Biochemist: How does a small helical binder cover a greasy helix while also satisfying the backbone groups and charges on the strands and loops beside it? That is the problem posed by this site on a salivary secreted peptide from Papilionidae.

The target sequence: MASKGILLAAICIFYLATQVQGNGDLTAGYTYGATKIHHEIYTKKALPLQKRVEEIEIKAPHNKTIQAVVVKDLKGNGESYIKRGGIGMDSVTLKLKSEKGHGFKFSVDVYA

The starting minibinder, 66 residues long: SKEEERKALETLLMILMSEYSMAKEVYDRAVERDKNGKNEKKIKKIKFQLKIMMMMIMIVKMMINQ

The two are predicted to dock like this:
Amino acid sequence: MASKGILLAAICIFYLATQVQGNGDLTAGYTYGATKIHHEIYTKKALPLQKRVEEIEIKAPHNKTIQAVVVKDLKGNGESYIKRGGIGMDSVTLKLKSEKGHGFKFSVDVYA
Amino acid sequence: SKEEERKALETLLMILMSEYSMAKEVYDRAVERDKNGKNEKKIKKIKFQLKIMMMMIMIVKMMINQ
């Protein structure tokens, strides 16, 4: 009798709580119905014996929240993760990292 | 109303399919890049996530067709 509502809520909670993490690839949220508010490629050159690191913050437009984050590791040797904020928040802070002795190249798309 | 419920379910289906598509791309790239099998546990985790996402999609499709 009330099981349809409980099932839908469970499905929504599961999807909202799920991030999909490759090493450098990361997806969170969904793009349906959202506008791409940010697209940028972040690159750092390799330096000997050093991991390269960059932290970026993307803020949603006024009265909007972050709906999706898509990070693609274009070199395939990095790591990315959400450090602060994220889906449903006013902003998201991403950390982009390389392996020691390597640079990185990431494509970052954010939707709201 | 029945029509409002159907439209809500169809919107939910589009949302779930979008999330699945994004996750599938991460999976495919992880598999392609795993030359030495070093990331088998991570790939298996993503595959499990995709399986659950697809089950949810199928459930919503069945609810639409009732």

Structural biologist: All the structures and binding effects here are computed, and none is measured. Each design modifies the incumbent, the best design so far, which at the outset is the starting sequence.

Biochemist: What does Leu16→Met/Met63→Leu do to the binder?

Structural biologist: Binder Leu16 rests against target Ile11 and Tyr15, and Met63 against target Lys4, Leu7 and Leu8. The pair is predicted to be neutral, so the incumbent stays. Met16 keeps both partners and adds a backbone hydrogen bond to target Tyr15, while Leu63 reaches only target Leu8. Gains and losses may cancel.

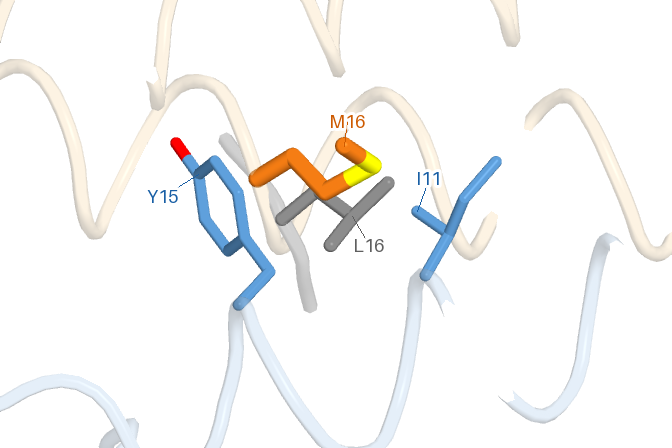
Binder Leu16→Met beside target Ile11 and Tyr15, with the old side chain gray, the new one orange and target residues blue. In every panel, a dashed line is a polar contact in that particular model; only those that persist from model to model count as bonds in the text.

Biochemist: And the charge reversal Lys42→Glu?

Structural biologist: Lys42 touches target Gly22 and hydrogen-bonds to target Asn23. Predicted affinity falls, and the replacement is dropped. Glutamate still contacts both, so the contacts explain little; negative charge may be unwelcome in the region of target Asp25.

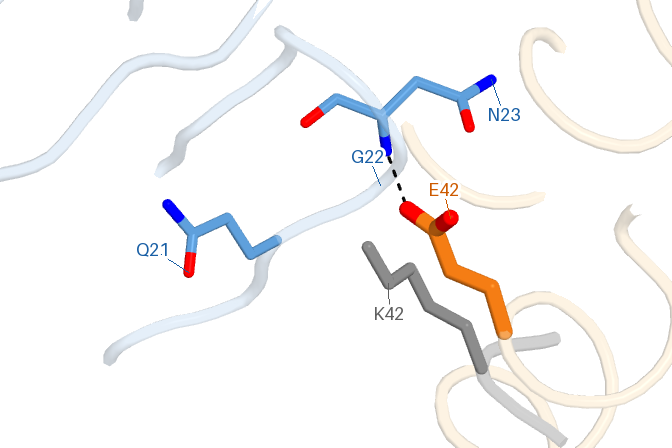
Binder Lys42→Glu with target Gln21, Gly22 and Asn23.

Biochemist: What about Ile15→Leu/Leu16→Tyr/Ser18→Leu/Met56→Trp?

Structural biologist: Ile15 lies against target Tyr30 and Tyr32, Ser18 hydrogen-bonds to target Thr31, and binder Leu16 and Met56 share target Ile11 and Tyr15. The set is predicted to be strongly deleterious. No reliable binding mode emerges; two new aromatic rings might crowd the target helix.

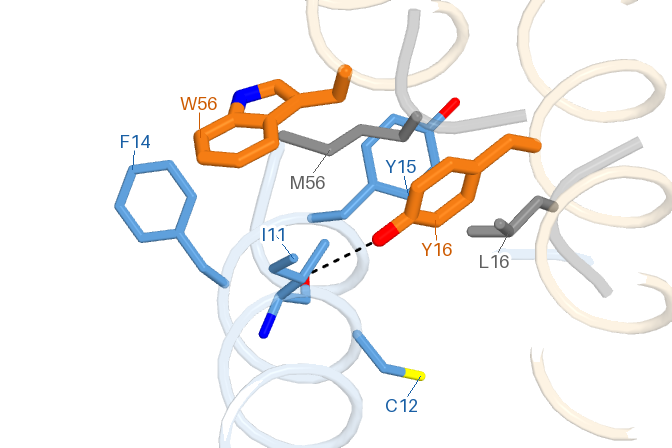
Binder Leu16→Tyr/Met56→Trp with target Ile11, Cys12, Phe14 and Tyr15.

Biochemist: How does Met22→Tyr/Met56→Trp fare?

Structural biologist: Met22 covers target Thr27 and Thr31, and Met56 meets target Ile11 and Tyr15. This design is predicted to bind far more weakly, and its placement is uncertain. Rigid rings may fit poorly where flexible methionines adapt, though neither replacement is tested alone.

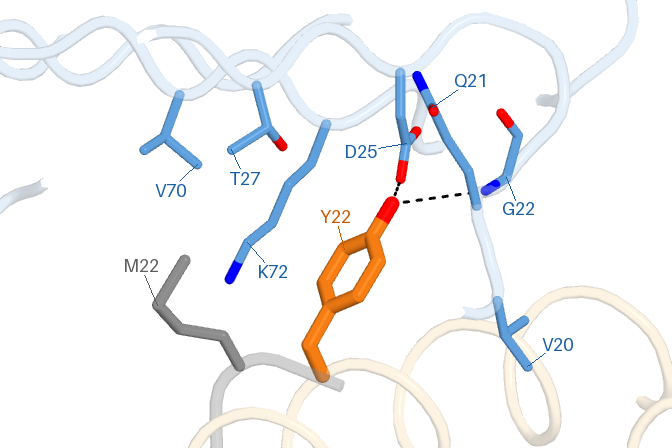
Binder Met22→Tyr with target residues including Val20, Thr27 and Val70.

Biochemist: Take Leu16→Met/Met22→Leu/Arg33→Thr/Lys42→Tyr.

Structural biologist: Arg33 forms a salt bridge with target Asp25, bonds to the target's Asp73 backbone and touches its Gly76. The others contact the target's helix, threonines and Gly22–Asn23 segment, respectively. Together the replacements are expected to hurt badly. Without a dependable structure, the cause stays open.

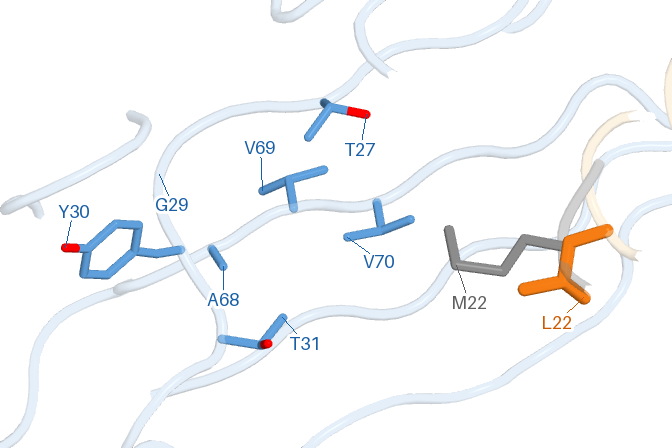
Binder Met22→Leu with target residues including Thr27, Thr31 and Val70.

Biochemist: What happens with Ile15→Val/Leu16→Met/Arg33→Ala/Ile52→Leu?

Structural biologist: Ile52 touches target Phe14, binder Ile15 and Leu16 meet the target's tyrosines, and Arg33 pairs with target Asp25. Predicted affinity falls sharply. The binder cannot be placed with confidence, so lost packing from shorter side chains is only a guess.

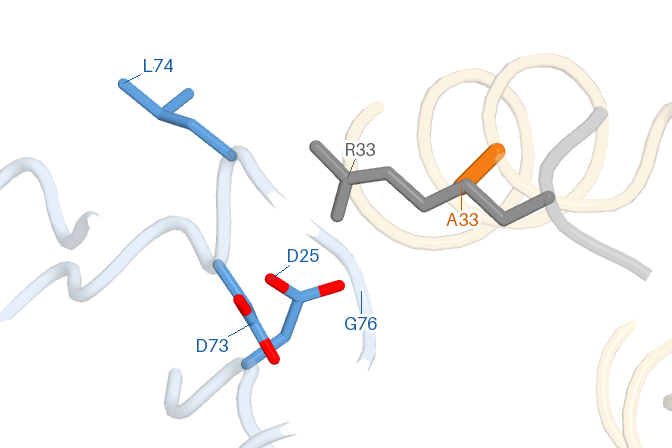
Binder Arg33→Ala with target Asp25, Asp73, Leu74 and Gly76.

Biochemist: And Leu9→Val/Glu19→Ile/Ala23→Gln/Arg29→Lys?

Structural biologist: Leu9 meets target Leu8; Glu19, target Tyr15, Gly29 and Tyr30; Ala23, target Val20; and Arg29, target Asp25 and Asp73. The combination is predicted to destabilize the complex greatly. No trustworthy arrangement results. Glutamine may be too large for the alanine's space, among other possibilities.

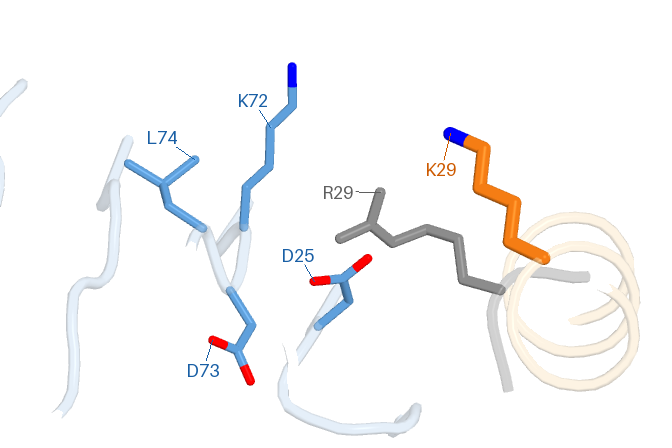
Binder Arg29→Lys with target Asp25, Lys72, Asp73 and Leu74.

Biochemist: What does Leu9→His/Asn39→Gln do?

Structural biologist: Leu9 sits on target Leu8, while Asn39, in the binder's loop, grazes target Asn23. Predicted affinity is about unchanged, and the starting design remains the incumbent. His9 merely brushes target Gly5 and Gln39 stays marginal, suggesting that neither position contributes much.

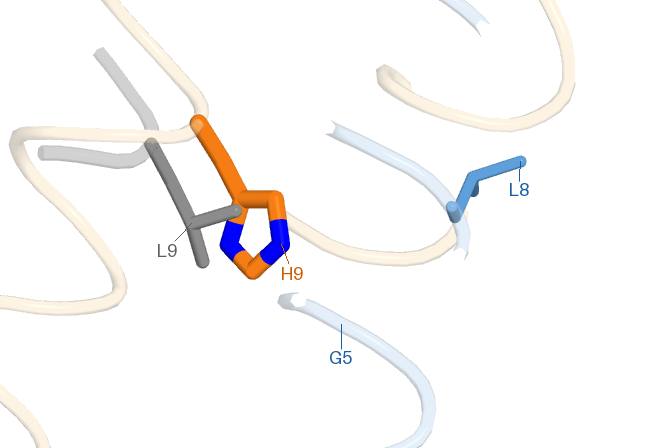
Binder Leu9→His with target Gly5 and Leu8.

Biochemist: How about Ile15→Asn/Ala23→Lys/Ile46→Val/Ile59→Val?

Structural biologist: Ile15 contacts target Tyr30 and Tyr32, Ala23 and Ile46 share target Val20, and Ile59 meets target Leu7. Much weaker binding is predicted, with no settled geometry. Putting polar groups into hydrophobic contacts is a plausible cause.

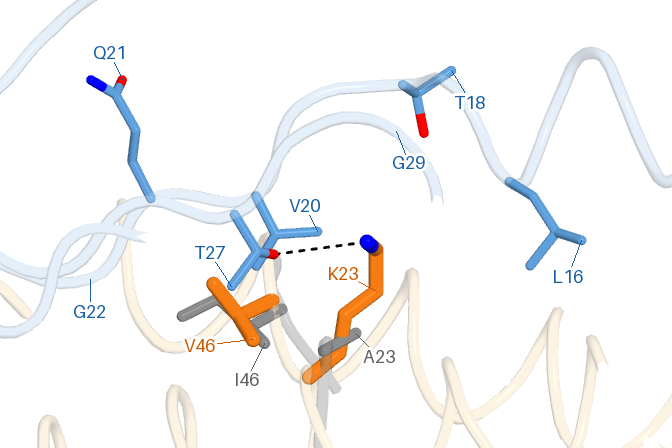
Binder Ala23→Lys/Ile46→Val with target residues including Thr18, Val20 and Thr27.

Biochemist: What of Arg33→His?

Structural biologist: The arginine engages target Asp25, Asp73 and Gly76. The replacement is predicted to be beneficial, and this design becomes the incumbent. Histidine keeps only the Gly76 contact, and the binder shifts: its Thr11, Leu12 and Leu16 gain target Tyr32, Ala9 and Cys12, respectively, while some earlier helix contacts disappear. The benefit may come from this reseating, since the local contacts do not explain it.

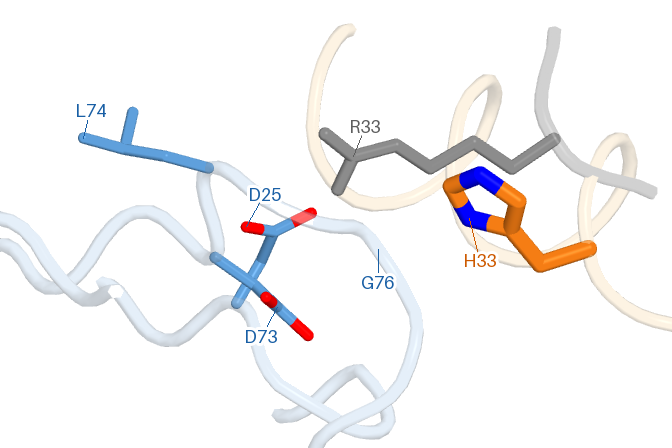
Binder Arg33→His with target Asp25, Asp73, Leu74 and Gly76.

Biochemist: From there, what does Ser18→Glu/His33→Leu give?

Structural biologist: Ser18 now has no consistent partner, and His33 touches target Gly76. Predicted affinity rises, so both replacements carry forward. Glu18 just reaches target Thr31, Leu33 retains the glycine contact, and binder Met22 gains target Val70. These small changes offer no clear explanation, and neither replacement can take sole credit.

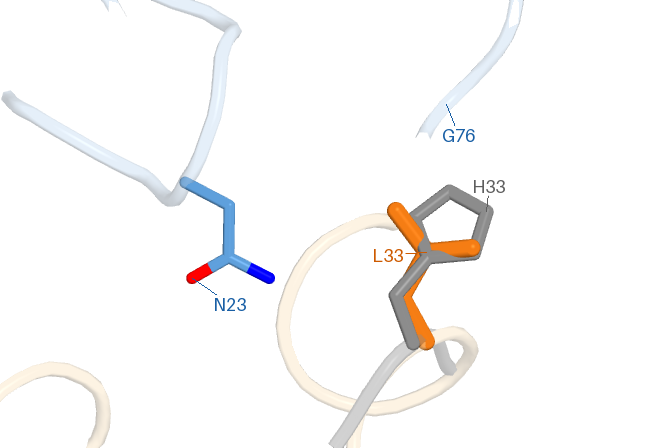
Binder His33→Leu with target Asn23 and Gly76.

Biochemist: And Gln49→Asn/Val60→Thr, in the second helix?

Structural biologist: Gln49 bonds to the backbone of target Gln19 and touches target Val20; Val60 rests on target Leu8. The pair is predicted to be strongly deleterious. Asn49 loses the hydrogen bond, Thr60 has no lasting contact, and binder Met53 leaves target Tyr15. Asparagine may be too short, and threonine too polar for a leucine surface.

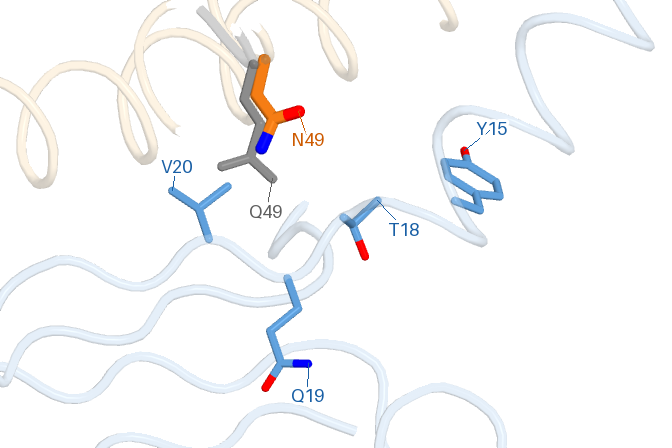
Binder Gln49→Asn with target Tyr15, Thr18, Gln19 and Val20.

Biochemist: Consider Leu9→Gln/Ala23→Pro/Arg29→Asn/Asn39→Ile.

Structural biologist: In the incumbent, Leu9 has no regular partner, Ala23 meets target Val20, Arg29 holds target Asp25 and Asp73, and Asn39 bonds to target Asn23. These replacements are expected to hurt severely. The modelled placement is unreliable, but proline could disrupt the binder's first helix.

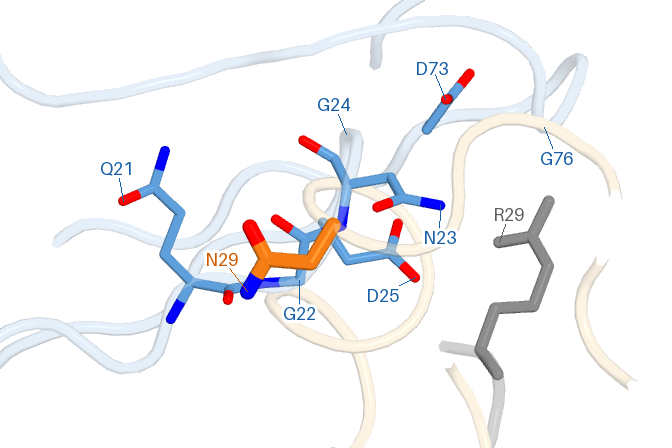
Binder Arg29→Asn, with the variant superimposed on the earlier design's pose, near target residues including Asp25 and Asp73.

Biochemist: What about Ala8→Ile/Glu19→Arg/Leu33→Arg/Lys42→Met?

Structural biologist: Ala8 makes no persistent contact. Glu19 touches target Leu16 and Tyr30 and bonds to the target's Thr31 backbone; Leu33 and Lys42 meet target Gly76 and Gly22, respectively. This design is predicted to bind more tightly and becomes the incumbent.

Arg19 lies along target Leu16, Thr27, Ala28 and Gly29, hydrogen-bonding to the target backbone at Thr18, Thr27 and Gly29 and to the Thr27 side chain. Arg33 recovers target Asp25 and Asp73, Met42 covers target Gly22 and Asn23, and Ile8 remains unengaged. Binder Glu18 also gains hydrogen bonds to target Thr31. Arginine's multiple donors probably suit the backbone carbonyls around binder position 19, although its contribution is not isolated.

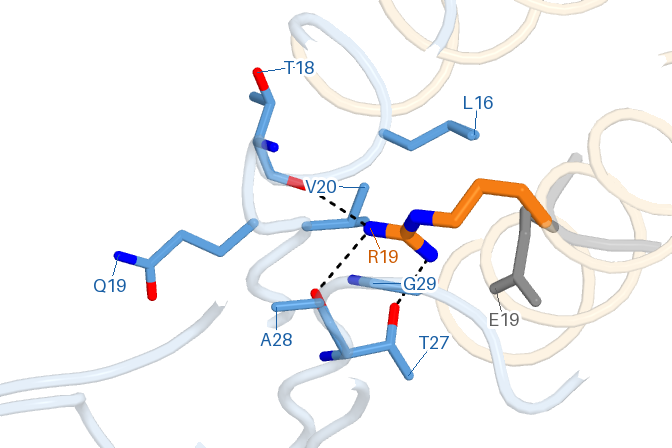
Binder Glu19→Arg with target residues including Leu16, Thr18, Thr27 and Gly29.

Biochemist: How does Met62→Lys compare?

Structural biologist: Met62 has no stable hold on the target. The replacement is predicted to be neutral and is not kept. Lysine finds no partner either, as expected for a position outside the interface.

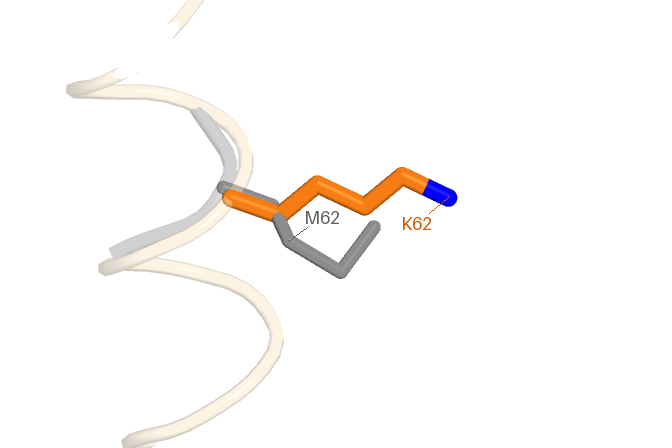
Binder Met62→Lys, with no target residue near enough to draw.

Biochemist: And Arg19→Trp/Ala23→Leu?

Structural biologist: Arg19 bonds to target Thr18, Thr27 and Gly29, and Ala23 abuts target Val20. Predicted affinity falls steeply. Of those bonds, tryptophan keeps only the one to Gly29. Leu23 still meets target Val20, but binder Ile46 loses it. Missing donors and crowding around the valine could both contribute.

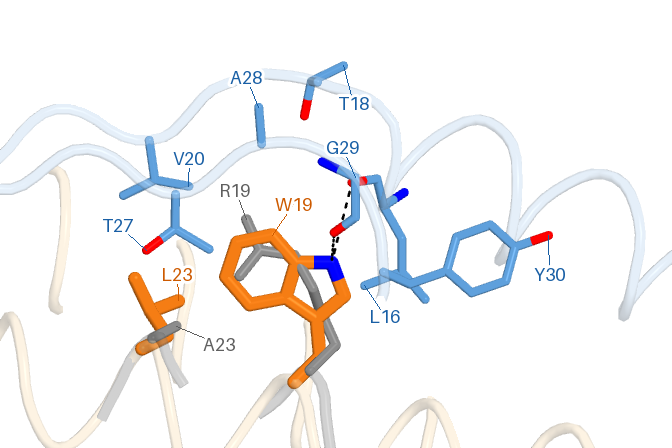
Binder Arg19→Trp/Ala23→Leu with target residues including Leu16, Val20, Thr27 and Gly29.

Biochemist: What does Arg29→Tyr do?

Structural biologist: Arg29 makes a salt bridge with target Asp25 and bonds to the target's Asp73 backbone. Predicted binding is about the same, so the incumbent stands. Tyrosine only skims Asp25; perhaps binder Arg33, which engages the same partners, makes the loss tolerable.

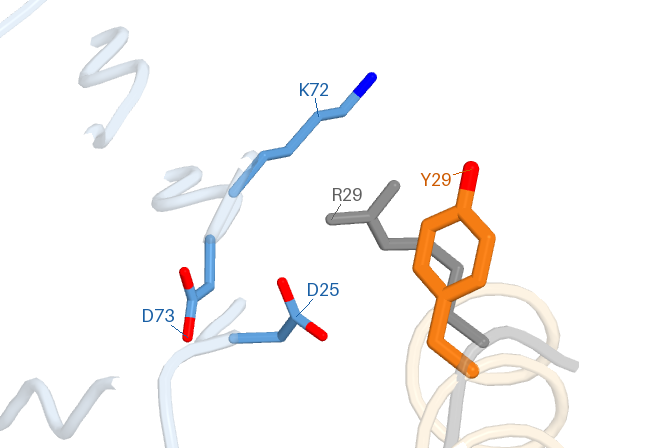
Binder Arg29→Tyr with target Asp25, Lys72 and Asp73.

Biochemist: What about Gln66→Glu?

Structural biologist: Gln66, at the binder's C-terminus, has no regular target partner. The change is predicted to be neutral and is not adopted. Glutamate is likewise unengaged, so its charge probably matters little.

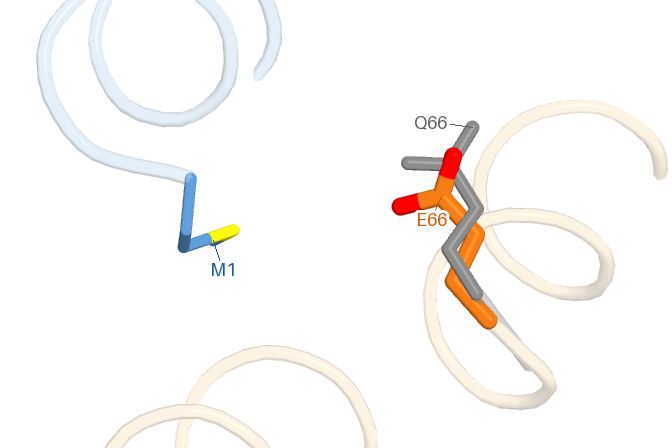
Binder Gln66→Glu with target Met1.

Biochemist: Which design is best overall?

Structural biologist: The one carrying Ala8→Ile/Ser18→Glu/Glu19→Arg/Lys42→Met, with position 33 back at arginine. It is predicted to bind far more tightly than the start, through a confidently modelled interface.

Its sequence: SKEEERKILETLLMILMERYSMAKEVYDRAVERDKNGKNEKMIKKIKFQLKIMMMMIMIVKMMINQ

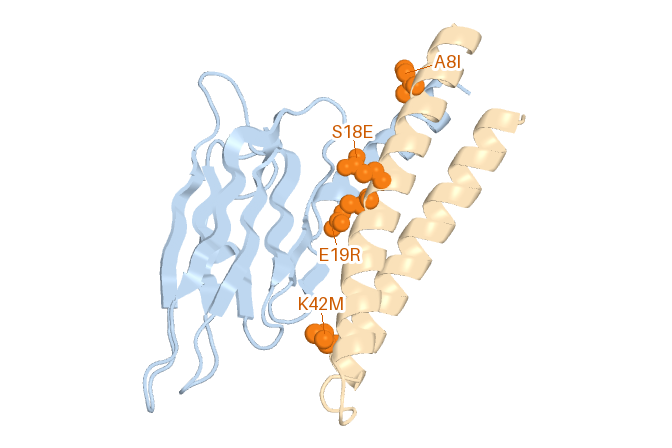
The whole final complex, with the target pale blue, the binder pale orange and side chains that differ from the start as orange spheres.

Biochemist: So what does this target want from a binder?

Structural biologist: The predictions favor a polar center with hydrophobic packing around it. Binder Arg19 supplies a long donor for the target backbone, Glu18 accepts hydrogen bonds at target Thr31 and Tyr32, and Gln49 reaches the backbone of target Gln19. Nonpolar binder residues 12, 16, 52, 53, 56, 59 and 60 cover the target helix. Binder Met14 and Ile15 meet target Tyr32, Met22 meets target Thr27, and small Ala23 joins Val26 and Ile46 around target Val20.

At the charged edge, binder Glu25 pairs with target Lys72, and Arg29 and Arg33 with target Asp25, though each arginine can be replaced in at least one setting without predicted loss. Binder positions 62 and 66 appear tolerant too.

The predictions disfavor glutamate at binder position 42. From combined replacements, and so less certainly, they also argue against large rings at 19, 22 and 56, bigger residues or proline at 23, a shorter amide at 49, and polar side chains at 15 and 60.